Client: My target is the ribonuclease VapC, and my binder is a nanobody. How does the starting design sit?

Target: MLYLLDTNSYIYLLSGTYPSLASRVAASDAGSIGMSAIVFAELAIGSANGKLPPIDVIDDILAATPLIAFDEVAARAYARVPFRRARFDRLLAAHALSIGAVVVTNNEADFADVPGLKIENWTKA

Starting nanobody: QVQLVESGGALVQPGGSLRLSCAASGFTERPLLDRWYRQAPGKEREWVAGMLRVTGETSYEDSVKGRFTISRDDARNTVYLQMNSLKPEDTAVYYCNVLTKRGYWGQGTQVTVSS

Predicted structure:
Amino acid sequence: MLYLLDTNSYIYLLSGTYPSLASRVAASDAGSIGMSAIVFAELAIGSANGKLPPIDVIDDILAATPLIAFDEVAARAYARVPFRRARFDRLLAAHALSIGAVVVTNNEADFADVPGLKIENWTKA
Amino acid sequence: QVQLVESGGALVQPGGSLRLSCAASGFTERPLLDRWYRQAPGKEREWVAGMLRVTGETSYEDSVKGRFTISRDDARNTVYLQMNSLKPEDTAVYYCNVLTKRGYWGQGTQVTVSS
């Protein structure tokens, strides 16, 4: 099973806020967690604006986690995602649909309207 | 040629302590996780403990929380598992695992907790 963590899940992981999230990541199989290029873009914009985590920490994650390109299949899947104002989560949902991945999020309601999307919350025990 | 070499496995009495070591060499990739797994006879290999390399945050399987501690010596490129208050159910082969883009495994070291 392939998992894509949303941006907040990476922030929580790196801050240590949720031990259950850390445990699920630590127990994961090699290659089972990917980073969406959409999530990387959101983290990178945050870093460029002086927010944590800094870009070098994000680069360390990429050394061990495949960066998954947002390609034509993902772009076509975007038309199937209901329009919302929070555009990064809409693109992440399309990306996950395009590759059959599960979105890992603590904000399930942000994704509940997306048909066919698999969602898990690793902040819950 | 990546190598992970576990050591420190022994026979101990219930309530005893052991420290396992995992010496790593040959990595050219940056690891994400240092981990310990174990496999008891007739059971599947299970995750025991992990450390996120970028933050140093540790995580533990519920049955070992408070008894086991994962740690790392960066200078020696060595990961440790301190096991306290050992129980017979902790008897297993313990494996070191390092996660990069792929998982690397050591050969395992036997821990036996018995009277």

Consultant: All structures and outcomes here are computed, not measured. Numbering runs sequentially along each chain, without an antibody scheme. The nanobody covers an alanine-rich patch of helices and loops. Its Arg30 forms a salt bridge with target Asp60, and its Arg35 hydrogen-bonds to the backbone of target Ala26 and Ser28. Framework Trp47 lies against target Ser23, Ala26 and Ala27, while all three CDRs add packing.

Client: What happens in the first round, with R30H, L32I, T100K and G103A?

Consultant: Predicted affinity is lower, and the complex cannot be modelled reliably. The substitutions put at risk the salt bridge to target Asp60 and packing on target Ala64, but their effects cannot be separated.

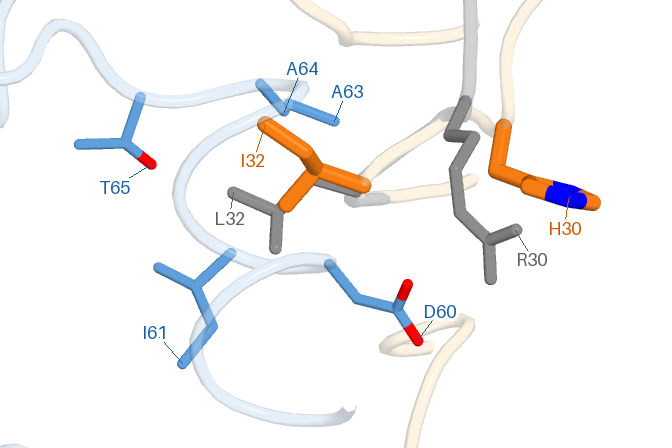
R30H and L32I overlaid on the earlier pose near target Asp60 and Ala64, with old side chains gray, new ones orange and target residues blue. Throughout, dashed lines are the polar contacts of just the one model drawn; the text follows the consensus of the predictions, so the two can differ.

Client: What about K101I?

Consultant: It scores below the parent sequence, with no dependable pose. Binder Lys101 in CDR3 rests against target Ala63 and Ala64; shorter, branched isoleucine may lack its reach.

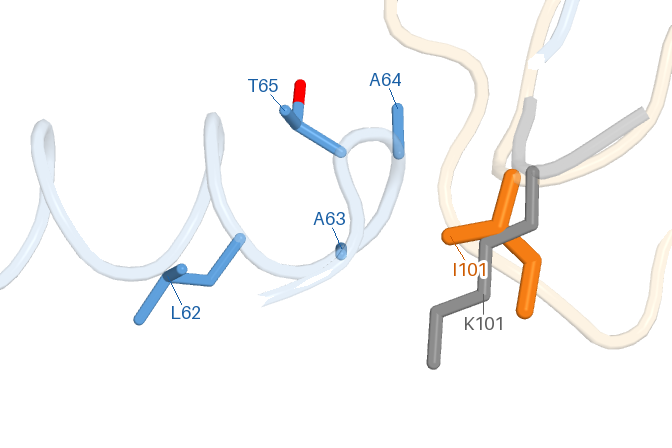
K101I overlaid on the earlier pose near target Ala63 and Ala64.

Client: And L32I alone?

Consultant: That is predicted to be deleterious. Binder Leu32 in CDR1 leans on target Ala64. Isoleucine is similarly hydrophobic, so shape may matter, though the variant's placement is uncertain.

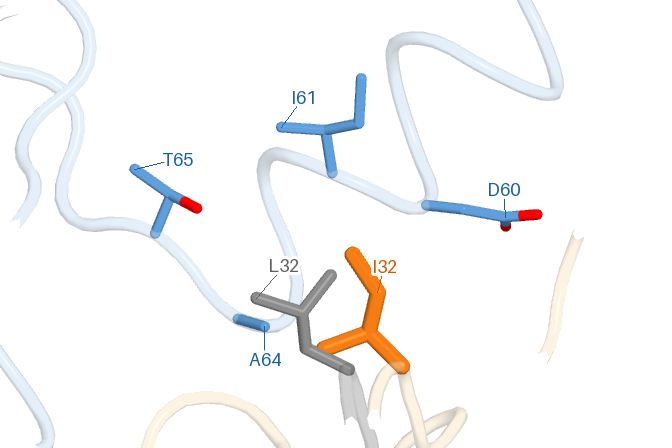
L32I near target Ile61 and Ala64.

Client: How does R30I fare?

Consultant: It is inferior by the score, and its docking is unresolved. Isoleucine cannot form the salt bridge with target Asp60, a plausible cause.

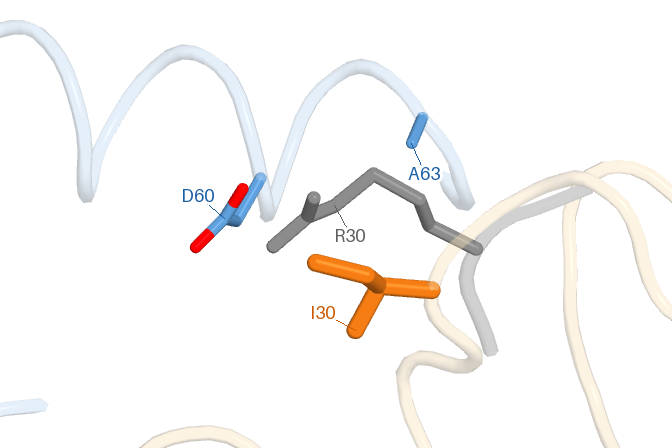
R30I near target Asp60 and Ala63.

Client: What does L33G do?

Consultant: Predicted affinity is lower, with no clear binding mode. Glycine removes the side chain covering target Ala26 and may also loosen CDR1.

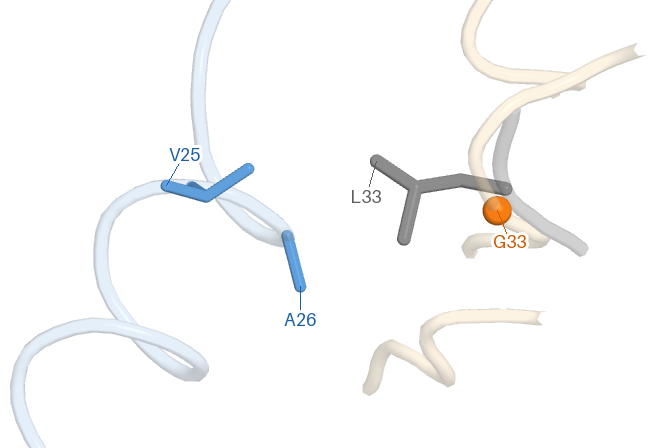
L33G near target Val25 and Ala26.

Client: Suppose we combine L52V, V54L, S59P and G103R?

Consultant: The set scores below the parent sequence and yields no trustworthy complex. The three original CDR2 residues meet target Leu13, Asp60 and Ser23, respectively, so several contacts are disturbed together.

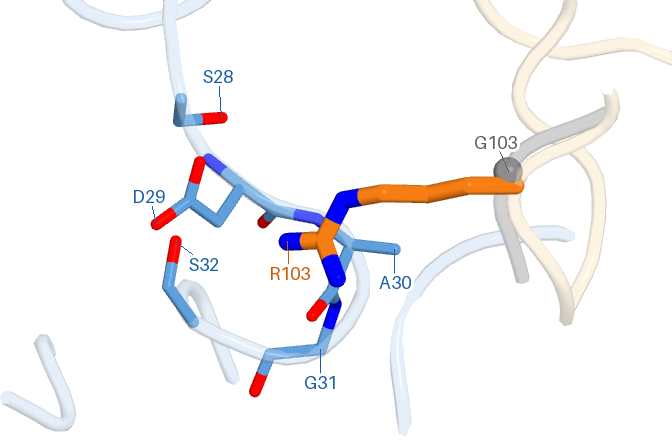
G103R overlaid on the earlier pose near target Asp29 and Ala30.

Client: And L33M, G50L, T55F and T100V?

Consultant: Together they are predicted to be deleterious. Binder Gly50 lies near target Ala26, and binder Thr55 against target Leu14. Larger replacements might crowd these spots, but the pose is too uncertain to tell.

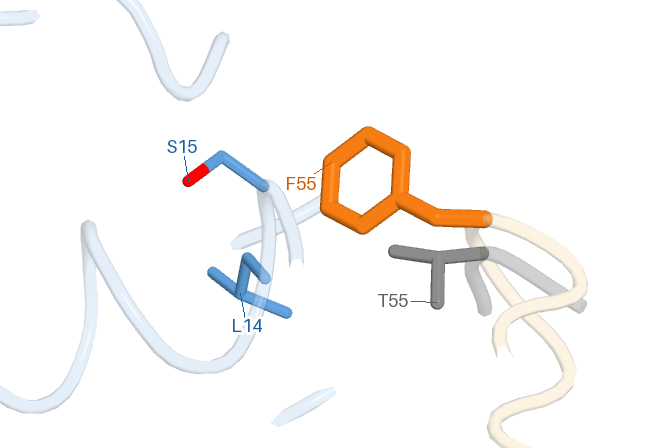
T55F near target Leu14 and Ser15.

Client: What of K101V?

Consultant: Valine is inferior by the score and leaves the orientation unsettled. As with isoleucine, a short, uncharged side chain seems a poor replacement for lysine beside target Ala63 and Ala64.

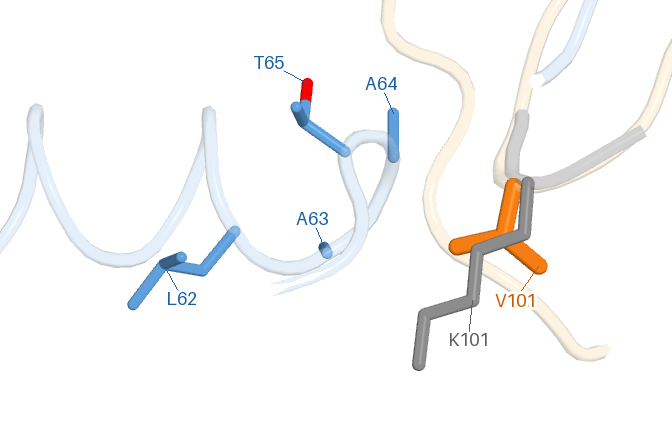
K101V overlaid on the earlier pose near target Ala63 and Ala64.

Client: How about S59A, L99V, K101V and G103L together?

Consultant: Predicted affinity is lower, again without a credible pose. Side chains shrink opposite target Ser23 and Ala30, but K101V is already unfavorable alone, so the others cannot be judged.

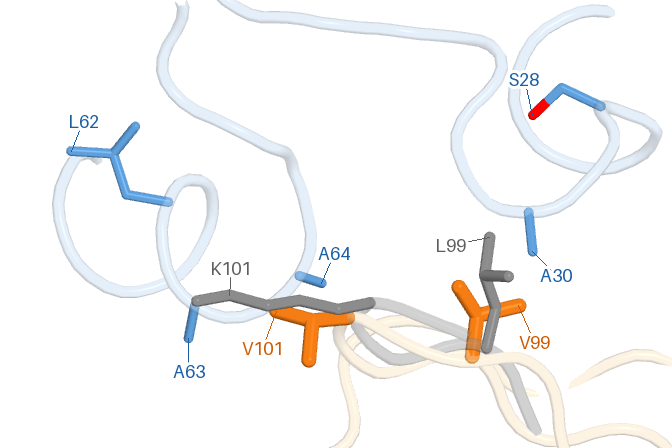
L99V and K101V overlaid on the earlier pose near target Ala30, Ala63 and Ala64.

Client: And R30H by itself?

Consultant: It scores below the parent sequence, with no firm placement. Histidine is shorter than arginine and mostly uncharged at neutral pH, probably making it a poor partner for target Asp60.

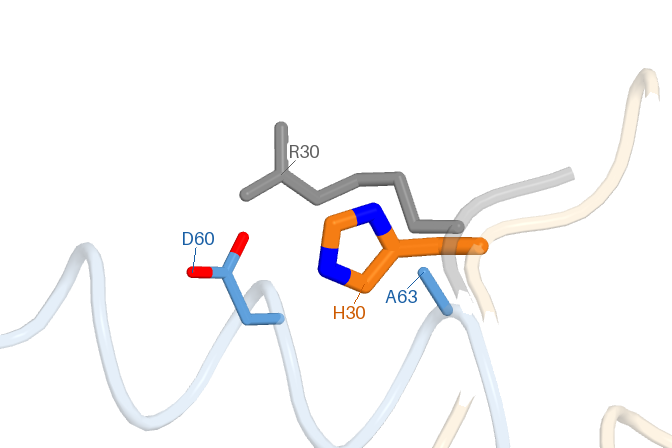
R30H near target Asp60 and Ala63.

Client: What comes of L33Y, L52F, T100D and G103P?

Consultant: The combination is predicted to be deleterious, and its geometry is doubtful. Rings replace the leucines touching target Ala26 and Leu13, while CDR3 gains a charge and a rigid proline. Any could be responsible.

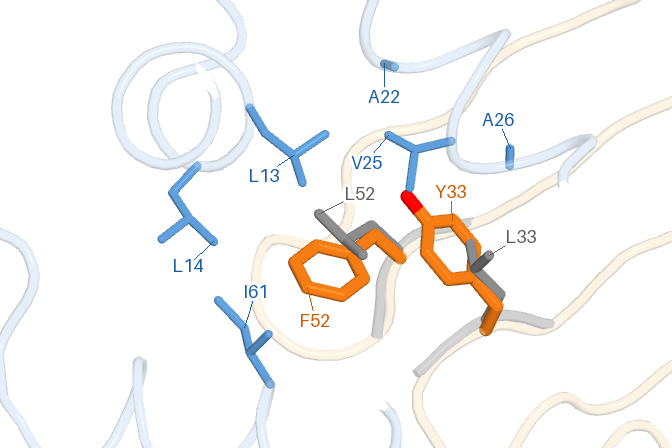
L33Y and L52F overlaid on the earlier pose near target Leu13 and Ala26.

Client: How does L99F do?

Consultant: It is inferior by the score. Binder Leu99 in CDR3 sits against target Ala30, but the variant has no reliable pose, so the contacts offer no explanation.

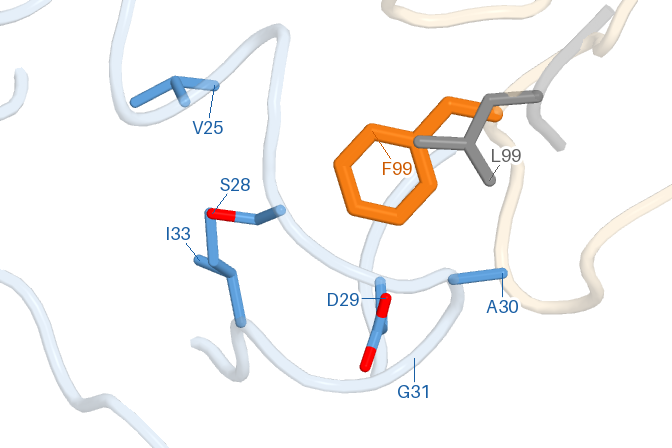
L99F near target Ser28, Ala30 and Ile33.

Client: What about E29D, T55V, E57R and G103S?

Consultant: Predicted affinity is lower, and the arrangement is undetermined. The set removes a hydroxyl beside target Leu14 and reverses a charge near target Gly16 and Ala22. Binder Glu29 has no consistent contact to lose. No single cause is isolated.

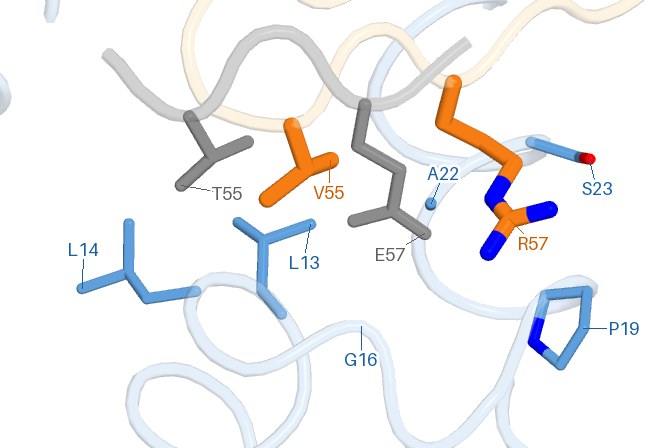
T55V and E57R near target Leu14, Gly16 and Ala22.

Client: And G103D?

Consultant: It is predicted to be beneficial and joins the parent sequence. Like the glycine it replaces in CDR3, the aspartate only grazes target Ala30, so the contacts do not explain the gain. Earlier substitutions here all came in groups, preventing a fair comparison.

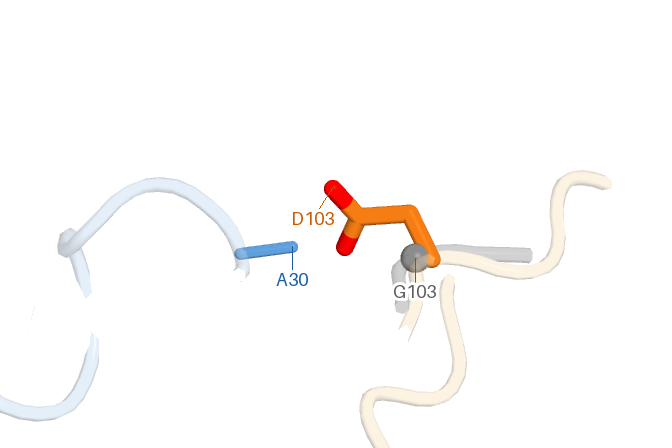
G103D near target Ala30.

Client: What does E57V do on that background?

Consultant: It scores above the parent sequence and is kept. In CDR2, the glutamate rests on target Ala22, whereas valine meets target Gly16. Binder Leu52 shifts from target Leu13 to Leu14, and binder Ser59 picks up target Ala22. A compact, nonpolar side chain may suit this uncharged patch better.

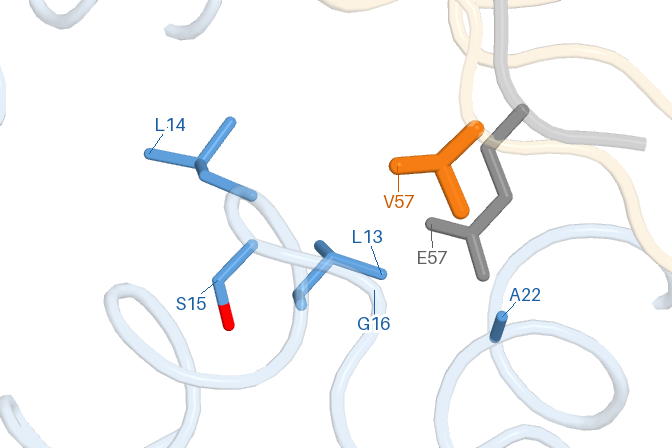
E57V near target Gly16 and Ala22.

Client: And S59T?

Consultant: Predicted affinity is lower, so serine stays. Both residues lie against target Ala22 and Ser23. Threonine trades serine's hydrogen bond to the Ala22 backbone for bonds to Ser23's backbone and side chain. Its extra methyl may impose a less favorable fit despite that bonding.

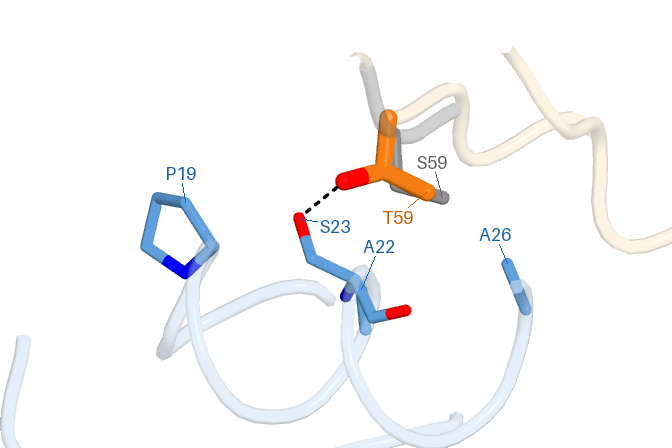
S59T near target Ala22 and Ser23.

Client: How do R30K, L99W, T100L and K101R fare?

Consultant: They are superior by the score, and all are carried forward. Binder Lys30 preserves the salt bridge to target Asp60, though it loses arginine's contact with target Ala63. Binder Trp99 spreads over target Ser28, Asp29, Ala30, Ile33 and Thr65, where leucine meets only Ala30. Binder Leu100 settles onto target Ala64, which threonine merely brushes and binder Leu32 now leaves. Binder Arg101 keeps lysine's packing on Ala64, adding a hydrogen bond to the target Ala63 backbone and a backbone-to-backbone bond with Ala64. Elsewhere, binder Leu33, Arg35 and Leu52 gain packing on target Val25, Ala26 and Leu13, respectively.

Broader coverage plausibly helps, but no substitution can be credited alone. Since phenylalanine at binder position 99 scores poorly, aromatic bulk by itself is not the explanation.

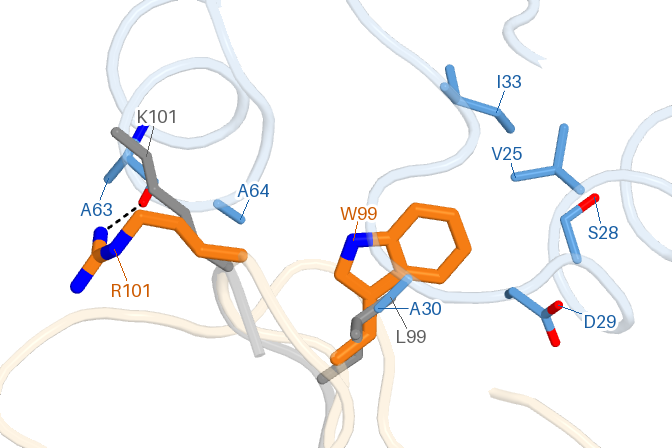
L99W and K101R near target Ser28, Ala30, Ile33, Ala63 and Ala64.

Client: What about R102G?

Consultant: It is predicted to be neutral, and the parent sequence stands. Either residue only skims target Ala30. Binder Arg35 loses its packing on target Ala26, while binder Asp103 no longer sits close to the like-charged target Asp29; these changes may offset each other.

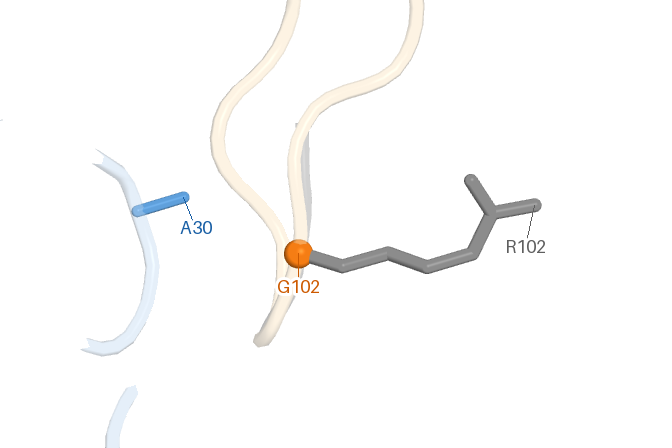
R102G near target Ala30.

Client: Which design is best overall?

Consultant: The one carrying R30K, E57V, L99W, T100L, K101R and G103D. It scores far above the start, with a confidently predicted interface.

Final nanobody: QVQLVESGGALVQPGGSLRLSCAASGFTEKPLLDRWYRQAPGKEREWVAGMLRVTGVTSYEDSVKGRFTISRDDARNTVYLQMNSLKPEDTAVYYCNVWLRRDYWGQGTQVTVSS

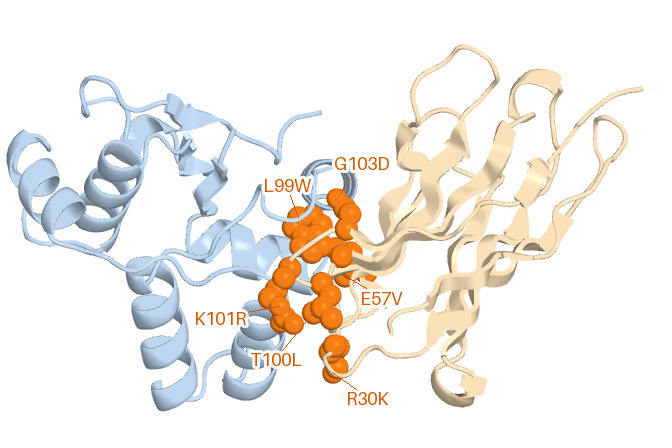
The final complex, with the target pale blue, the binder pale orange and side chains differing from the start as orange spheres.

Client: What does this target want from a binder?

Consultant: The predictions favor close packing, hydrogen bonds to exposed target backbone, and a long, positive side chain at binder position 30 facing target Asp60.

Around target Ala22 to Ser28, they favor keeping binder Leu33 and Trp47 for coverage, Arg35 for backbone bonding and a small serine at 59. Across target Leu13 to Gly16, they favor binder Leu52, Thr55 and a nonpolar Val57, with binder Val54 covering target Val57 and Asp60.

In CDR3, they favor Trp99 over the target loop around Ala30, with Leu100 and Arg101 at target Ala63 and Ala64, although that evidence comes as a group. Binder Asp103 is favored too, and in the final model bonds to the target Ala30 backbone despite nearby target Asp29. Binder position 102 tolerates glycine.

They disfavor losing the charge at binder position 30, isoleucine at 32, glycine at 33, threonine at 59, phenylalanine at 99, and short, branched side chains at 101.